# Reshaping an antibody against a Streptomyces acyl carrier protein

Target, a Streptomyces acyl carrier protein: MNDTTTTLDRLIAVVEALDPQLADADPDATYQALGLDSLTLTEISMRIESDFEVPVDDTEITEEFSLRSTARLVDDKLAHRTKEQ

Starting antibody Fv: VH: DVQLQESGPSLVKPSQTLSLTCSVTGDSISNRIWSWIRKFPGNRLEYMGYVRNKDKTYYNPSLKSRISITRDTSKNQYYLDLNSVTTEDTATYYCANVSGRYWGQGTLVTVSA VL: DIVLTQSPATLSVTPGNSVSLSCRASQSVGTSLHWYQQKSHESPRLLIKAASLLESGIPSRFSGSGSGTDFTLSINSVETEDFGMYFCQQTKQDPRTFGGGTKLEIK

Co-folded model of the target and the binder:
């Protein structure tokens, strides 16, 4: 919970590399409302897997997600990685 | 700043394989999904396919398994191979990222005996 | 395949006037419809993504509207650099397809 804001800031930096307009987006807007198609969502997953070093299946992030809910997914993956170590 | 550059032969004989290279600078090809698009005489555009992470691909069914798209992350390049070409494959070939923000300049490939 | 039909095929306009270009899809594509400009001897240039979202660096005289099957690209006060080909593209369903294009030319 307390790490979601920090993860959101990092995620915004990651998506800025794909599309600078995403850096200015409402973090609660759905990706569908932001006009992102399925392959762009796949590119977001690819960069998350690389930058956060957590596994992200190509279909886990859907058009109903937002930057904030994506950050929550990443936080959950980071928390599980720590427990299993 | 992402830039793409197509390279390869401008003339290919019928029945041969058309092979093109797209060289990418400004980003790692591992970070994006990359496509090939062609423009026929008469301004008709055709989306040929793409390659993504883990070398997964999508190919337009119109190409009937004649197409192969591959990548080499160490060279930051991706490739088009189109087998058994005919004169109907004469077109300008473009590499582009999947969102359509970045395109190469295009390369005309003529298929002629 | 989803067929995109663009009309008119050619549109002649005097600079300073406004125009609208049509793209109609054979089935619903939601808002997964994008507009490109291509000038002679150049690569396509993305103008509008997701039916109505202006791409970074594109002049505000360009706008897009529509959803489902009927889409419009509008150019307010056409400038001389706007002449060329305009294509719509759908990305709702593979294979991604393009329209046949509209040529915008000086009247």
């Amino acid at each position: 919970m307390n790490d979601t804001t920090t993860t959101l800031d990092r995620l915004i930096a990651v998506v800025e590399a794909l599309d600078p307009q995403l850096a200015d987006a409402d973090p609660d807007a759905t990706y569908q409302a932001l006009g992102l198609d399925s392959l762009t969502l796949t590119e977001i997953s690819m960069r998350i897997e690389s930058d956060f070093e957590v596994p992200v299946d190509d279909t886990e992030i859907t058009e109903e997600f937002s930057l904030r809910s994506t950050a929550r997914l990443v936080d959950d993956k980071l928390a599980h990685r720590t427990k299993e170590q | 700043d992402v830039q793409l550059q197509e390279s390869g032969p401008s003339l290919v004989k019928p029945s041969q394989t058309l092979s093109l290279t797209c060289s990418v600078t400004g980003d790692s090809i591992s970070n994006r999904i990359w496509s090939w698009i062609r423009k026929f005489p008469g301004n008709r555009l055709e989306y040929m396919g793409y390659v993504r992470n883990k070398d997964k691909t999508y190919y337009n069914p119109s190409l009937k398994s004649r197409i192969s798209i591959t990548r080499d992350t160490s060279k930051n390049q991706y490739y088009l191979d189109l087998n058994s070409v005919t004169t109907e494959d004469t077109a300008t070939y473009y590499c582009a990222n999947v969102s359509g923000r970045y395109w190469g300049q295009g390369t005309l490939v003529t298929v002629s005996a | 395949d989803i067929v995109l039909t663009q009309s008119p095929a050619t549109l002649s306009v005097t600079p300073g006037n406004s125009v609208s270009l049509s793209c109609r899809a054979s089935q619903s594509v939601g808002t997964s419809l994008h507009w490109y400009q291509q000038k002679s001897h150049e690569s396509p240039r993305l103008l509008i993504k997701a039916a109505s979202l202006l791409e970074s660096g594109i002049p505000s005289r360009f706008s897009g509207s529509g959803s489902g099957t009927d889409f419009t690209l509008s150019i307010n006060s056409v400038e001389t650099e706007d002449f060329g080909m305009y294509f719509c593209q759908q990305t709702k369903q593979d294979p991604r397809t393009f329209g046949g294009g509209t040529k915008l030319e000086i009247k």

The site combines a hydrophobic helical patch (L39, M46), the acids D19, D37, E43 and D58, a basic R47, and the A17–Q21 stretch. Antibody residues are always marked heavy or light and numbered sequentially along each chain; unmarked residues are the target's. Every structure and binding effect here comes from computation, not experiment.

## The charged rim

Heavy R101 forms a salt bridge with D19 and a hydrogen bond to the L18 backbone. Would heavy R101H be worth keeping?

Result: Not especially; predicted binding barely changes, and the start remains the working design. Histidine only grazes both residues, suggesting that the arginine's bonds add little net benefit.

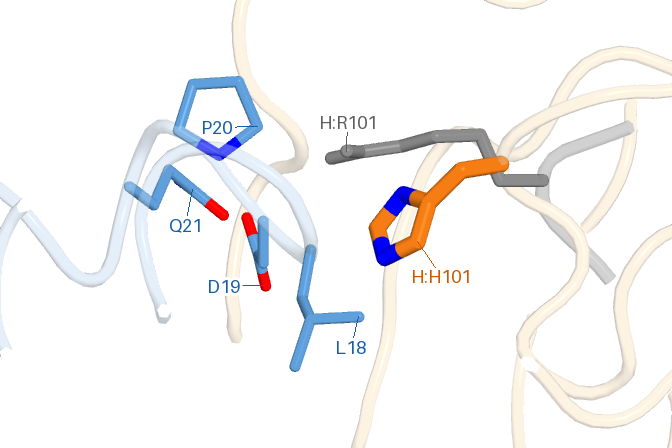
Heavy R101H near L18 and D19, with the old side chain gray, the new one orange and target residues blue. Dashes in these pictures mark polar contacts in a single prediction; the description keeps to bonds found in a majority of the models.

Heavy R52 pairs with D58, heavy N53 rests on M46, light E55 brushes Q21, and light R96 contacts D37 and L39. Keep, cut or indifferent: heavy R52S and N53D with light E55Q and R96G?

Result: Cut; predicted binding is far worse, with no reliable docking. Removing two arginines that face acids is a plausible cause.

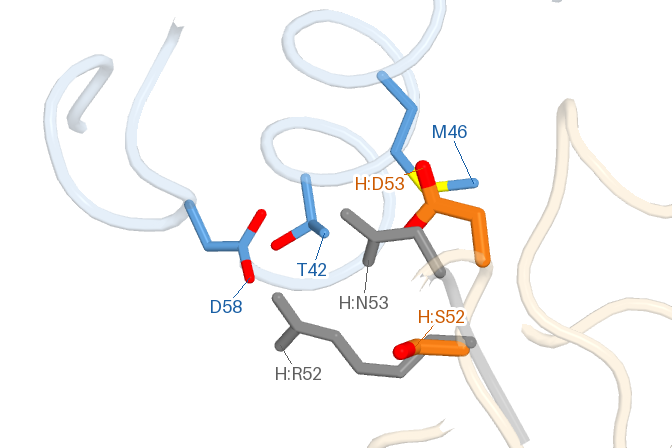
Heavy N53D and R52S near M46 and D58, overlaid on the earlier pose.

Heavy R32 bonds to the A17 backbone beside the like-charged R47, and light T91 grazes D37. Might heavy R32K, R52L and R101I with light T91Q bind more poorly?

Result: Yes, poorer binding is expected. Light Q91 bonds to D37 and heavy L52 meets M46, but the replaced arginines' salt bridges to D58 and D19 disappear. Heavy K32 still puts positive charge beside R47.

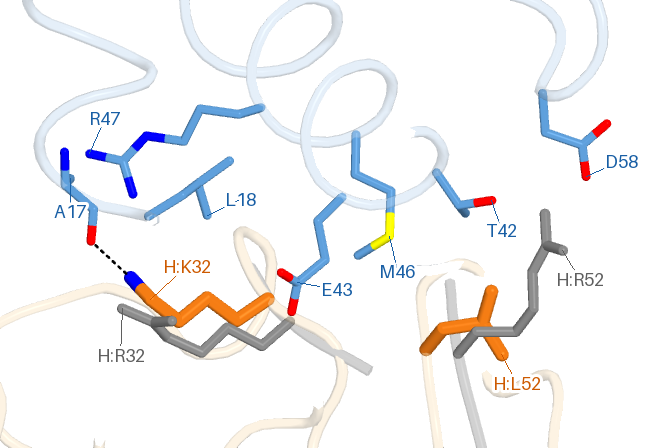
Heavy R32K and R52L near A17, M46, R47 and D58.

## The helical face around L39 and M46

Heavy N31 lies against R47 and heavy V98 against L39. Do heavy N31R, R52H and V98Y with light E55A improve complementarity?

Result: No, predicted binding worsens. The antibody docks differently, with heavy Y98 reaching L39, T42, E43 and M46. These contacts apparently fail to compensate for others lost, including heavy R52's salt bridge.

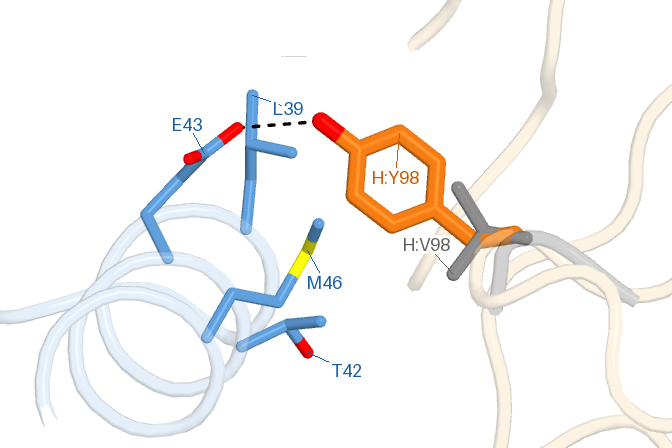
Heavy V98Y near L39, T42, E43 and M46, with the old binder overlaid on the new pose.

Could heavy N53Y alone, at the contact with M46, give a tighter hold?

Result: No, the predicted hold is far looser, and no dependable pose emerges. Aromatic rings often pair well with methionine, but this spot may need a small, neutral side chain.

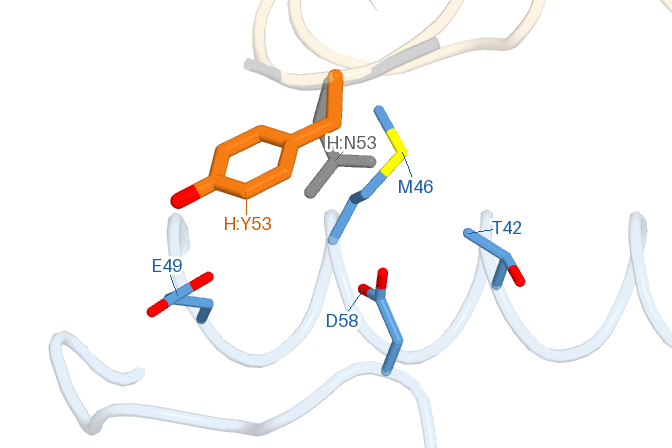
Heavy N53Y near T42, M46 and D58.

Heavy Y50 leans on L39, light L53 skims L34 and G35, and the light L54 backbone bonds to Q21. Which way does affinity shift with heavy Y50I and N53R plus light L53F and L54I?

Result: Sharply downward in the prediction, leaving the placement uncertain. Another bulky replacement for heavy N53 is suspect, though it is not isolated.

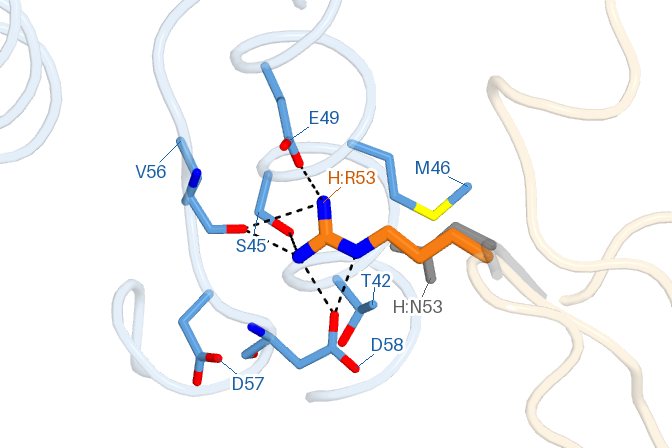
Heavy N53R near M46, E49 and D58.

## Around R47 and P20

Heavy D27 forms a salt bridge with R47, and heavy K56 with D58. Would heavy D27Q, N31E, K56R and R101Y be worth adopting together?

Result: No, predicted binding declines. Heavy E31 takes over the R47 bridge, heavy R56 keeps D58, and heavy Y101 settles on P20. Light K49 loses its bond to Q21, but these exchanges don't clearly explain the decline.

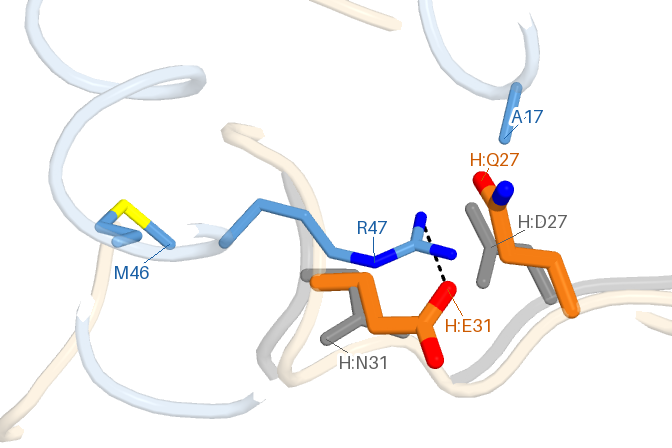
Heavy N31E and D27Q near A17, M46 and R47.

Heavy R32 still sits beside R47, heavy R101 pairs with D19, and light L53 skims L34. What is your call on heavy R32G and R101Y with light L53V?

Result: Keep; predicted binding improves, making this the working design. Heavy Y101 covers P20, light V53 meets L34, and heavy N31 bonds to S50, although heavy K56 loses D58. Less repulsion near R47 and better nonpolar packing may both contribute.

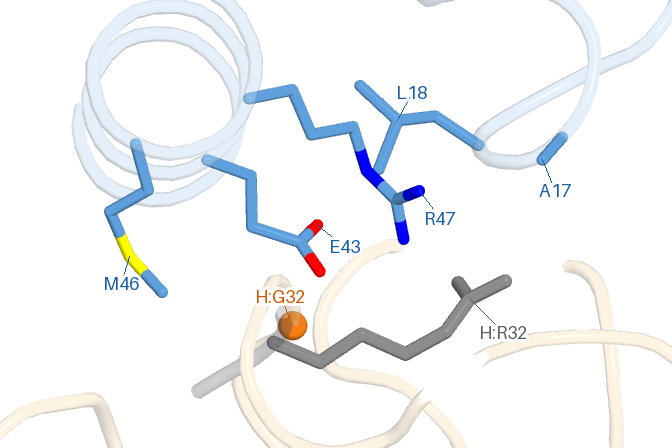
Heavy R32G near A17, E43 and R47.

Heavy Y50 and N53 still touch L39 and M46, heavy V98 contacts L39 and E43, and heavy Y101 covers P20. Might heavy Y50K, N53M, V98F and Y101F bind more poorly?

Result: Yes, much poorer binding is expected, without a trustworthy pose. Charge beside L39 or crowding on the helical face could be responsible.

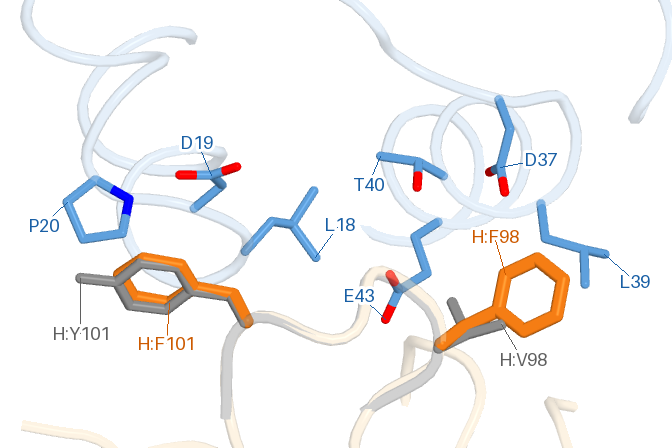
Heavy V98F and Y101F near L39 and P20, overlaid on the earlier pose.

Does heavy Y101N alone, at the P20 contact, improve complementarity?

Result: No, predicted binding worsens. Asparagine bonds to the L18 backbone but leaves P20. Tyrosine's broad ring against proline seems worth more than that hydrogen bond.

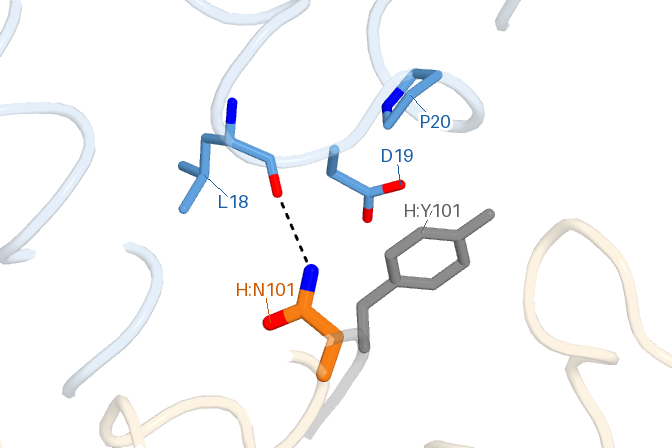
Heavy Y101N near L18, D19 and P20.

Heavy N31 touches R47 and bonds to S50. Could heavy N31S give a tighter hold?

Result: Yes, the predicted hold tightens, and the working design takes the serine. It keeps R47 but drops the S50 bond, while heavy V2 and D27 reach A17 and heavy R52 reaches M46. A smaller side chain may let the surfaces settle closer.

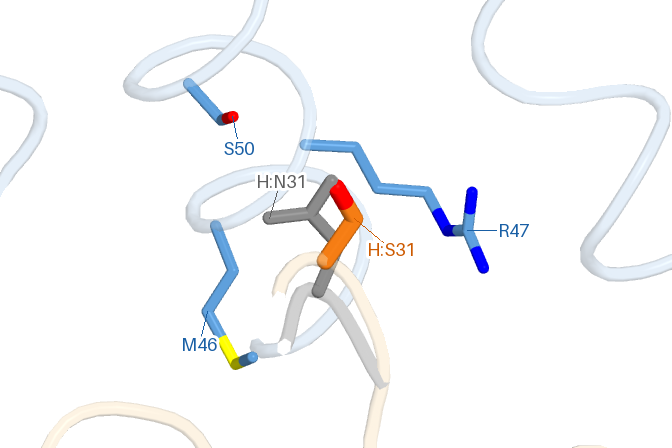
Heavy N31S near M46, R47 and S50.

## Where heavy and light chains meet the target

Heavy R52 contacts M46 and D58, heavy V98 contacts L39 and E43, and light E55 lies near the like-charged D19. Predict the shift in affinity for heavy R52H and V98Y with light E55A.

Result: Downward; affinity is expected to drop steeply. Heavy Y98 bonds to D37, but heavy H52 loses both partners and heavy I33 loses its backbone bond to E43. The larger ring may push neighboring contacts apart.

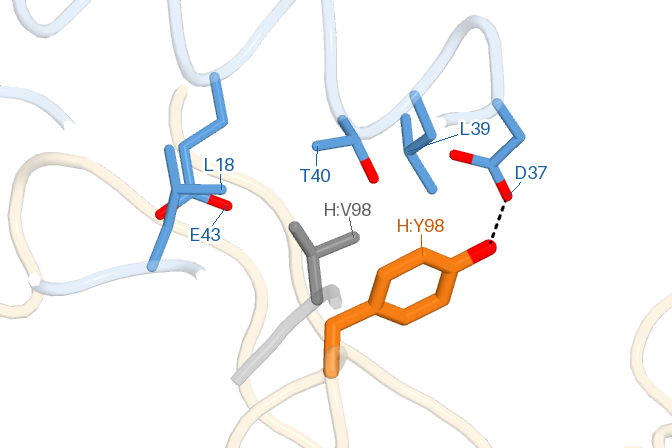
Heavy V98Y near D37, L39 and E43.

Light R96 forms a salt bridge with D37 and lies against L39. Would light R96Y be worth keeping?

Result: No, predicted binding falls sharply. Tyrosine retains L39 but cannot pair charges with D37, and the recent heavy-chain contacts with A17 and M46 vanish. The bridge probably anchors the wider interface.

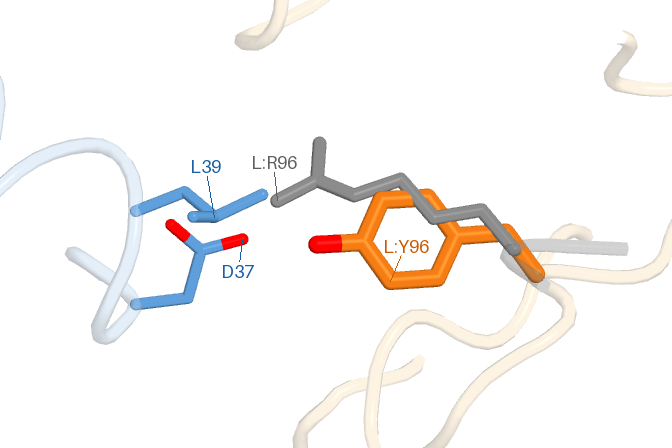
Light R96Y near D37 and L39.

Heavy R52 pairs with D58, heavy Y101 covers P20, and light V53 touches L34 and G35. Keep, cut or indifferent: heavy R52E and Y101R with light V53I?

Result: Cut; modelled binding is far worse and the docking unresolved. Glutamate would likely repel D58, and the ring on P20 is also gone.

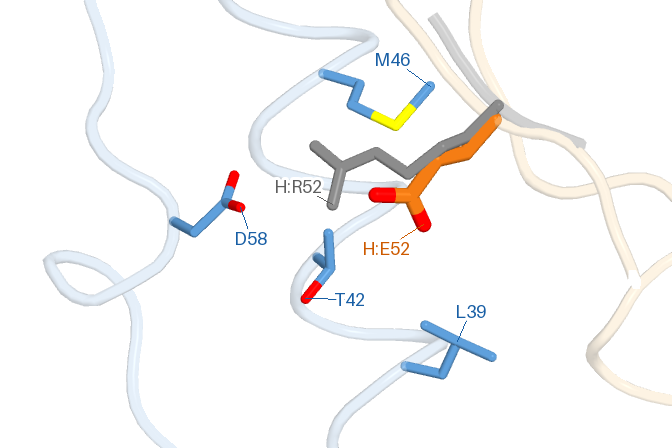
Heavy R52E near M46 and D58, overlaid on the earlier pose.

Heavy S99 nestles against L18 and bonds to its backbone. Might heavy S99K bind more poorly?

Result: Yes, far poorer binding is expected, with no convincing pose. Despite the nearby acids, lysine is probably too long for this space.

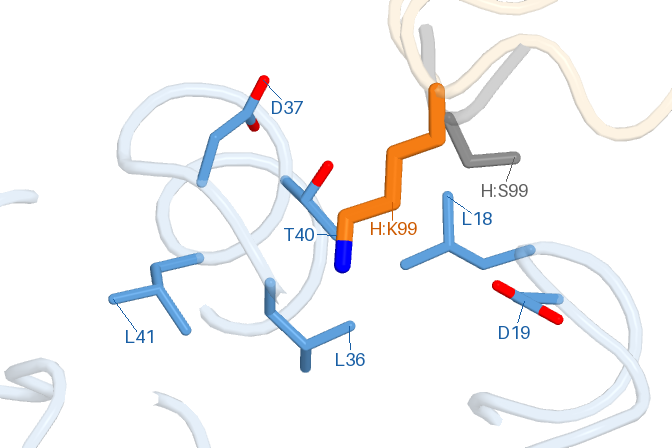
Heavy S99K near L18, D19 and D37, overlaid on the earlier pose.

Heavy G32 grazes E43, M46 and R47, while heavy I33 presses on T42, E43 and M46. Do heavy G32D, I33E and Y101F with light V53T improve complementarity?

Result: No, predicted binding worsens greatly, and the pose becomes unreliable. Two new acids beside E43, one displacing a hydrophobic contact, are a likely cause.

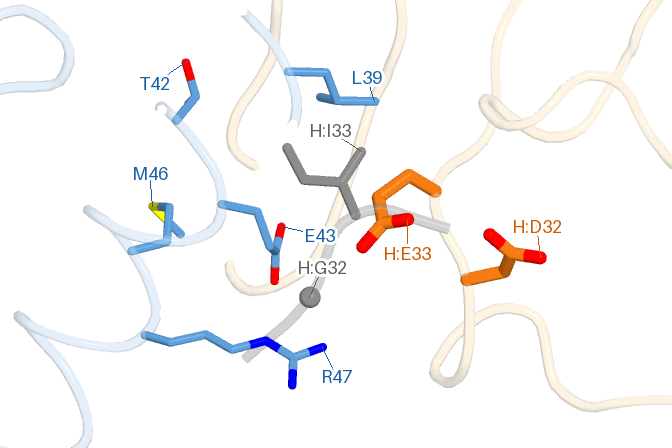
Heavy I33E and G32D near E43, M46 and R47.

Light L54 brushes Q21, light E55 sits near D19, light T91 now bonds to D37, and light D94 has no steady partner. Could light L54R, E55A, T91V and D94L give a tighter hold?

Result: Yes, a tighter hold is predicted, and all four join the working design. Light V91 rests against D37, light H34 supplies a hydrogen bond to it, and light L94 grazes L39. Heavy S31 gains S50 and heavy Y101 gains D19. Shedding negative charge near an acidic surface may help, though no replacement can be credited alone.

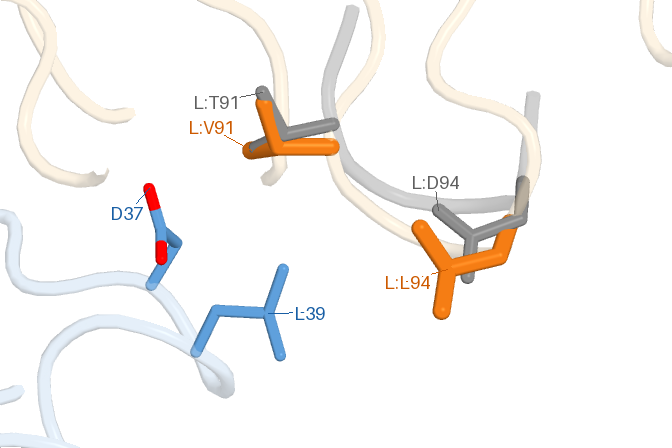
Light T91V and D94L near D37 and L39.

## The whole interface

This variant is the best overall, with a confidently modelled interface and far better predicted binding than the start. It carries heavy N31S, R32G and R101Y, and light L53V, L54R, E55A, T91V and D94L.

Final design: VH: DVQLQESGPSLVKPSQTLSLTCSVTGDSISSGIWSWIRKFPGNRLEYMGYVRNKDKTYYNPSLKSRISITRDTSKNQYYLDLNSVTTEDTATYYCANVSGYYWGQGTLVTVSA VL: DIVLTQSPATLSVTPGNSVSLSCRASQSVGTSLHWYQQKSHESPRLLIKAASVRASGIPSRFSGSGSGTDFTLSINSVETEDFGMYFCQQVKQLPRTFGGGTKLEIK

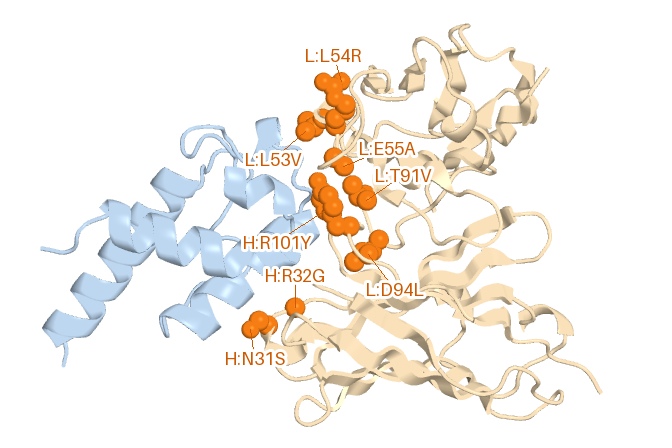
The final complex, with the target pale blue, the binder pale orange and changed side chains as orange spheres.

The predictions favor positive partners for the target's acids: light R96 at D37 most clearly, with heavy R52 at D58 and light K49 at D19. Heavy I33, Y50 and V98 cover the patch around L39 and M46, and heavy D27 pairs with R47. Single replacements support tyrosine at heavy 101 against P20, and compact, neutral residues at heavy 31, 53 and 99.

They disfavor bulk at heavy 53 and 99 and loss of the D37 salt bridge. Less certainly, since these changes came in groups, they argue against rings at heavy 98, charge at heavy 32, and acids facing D19, E43 or D58.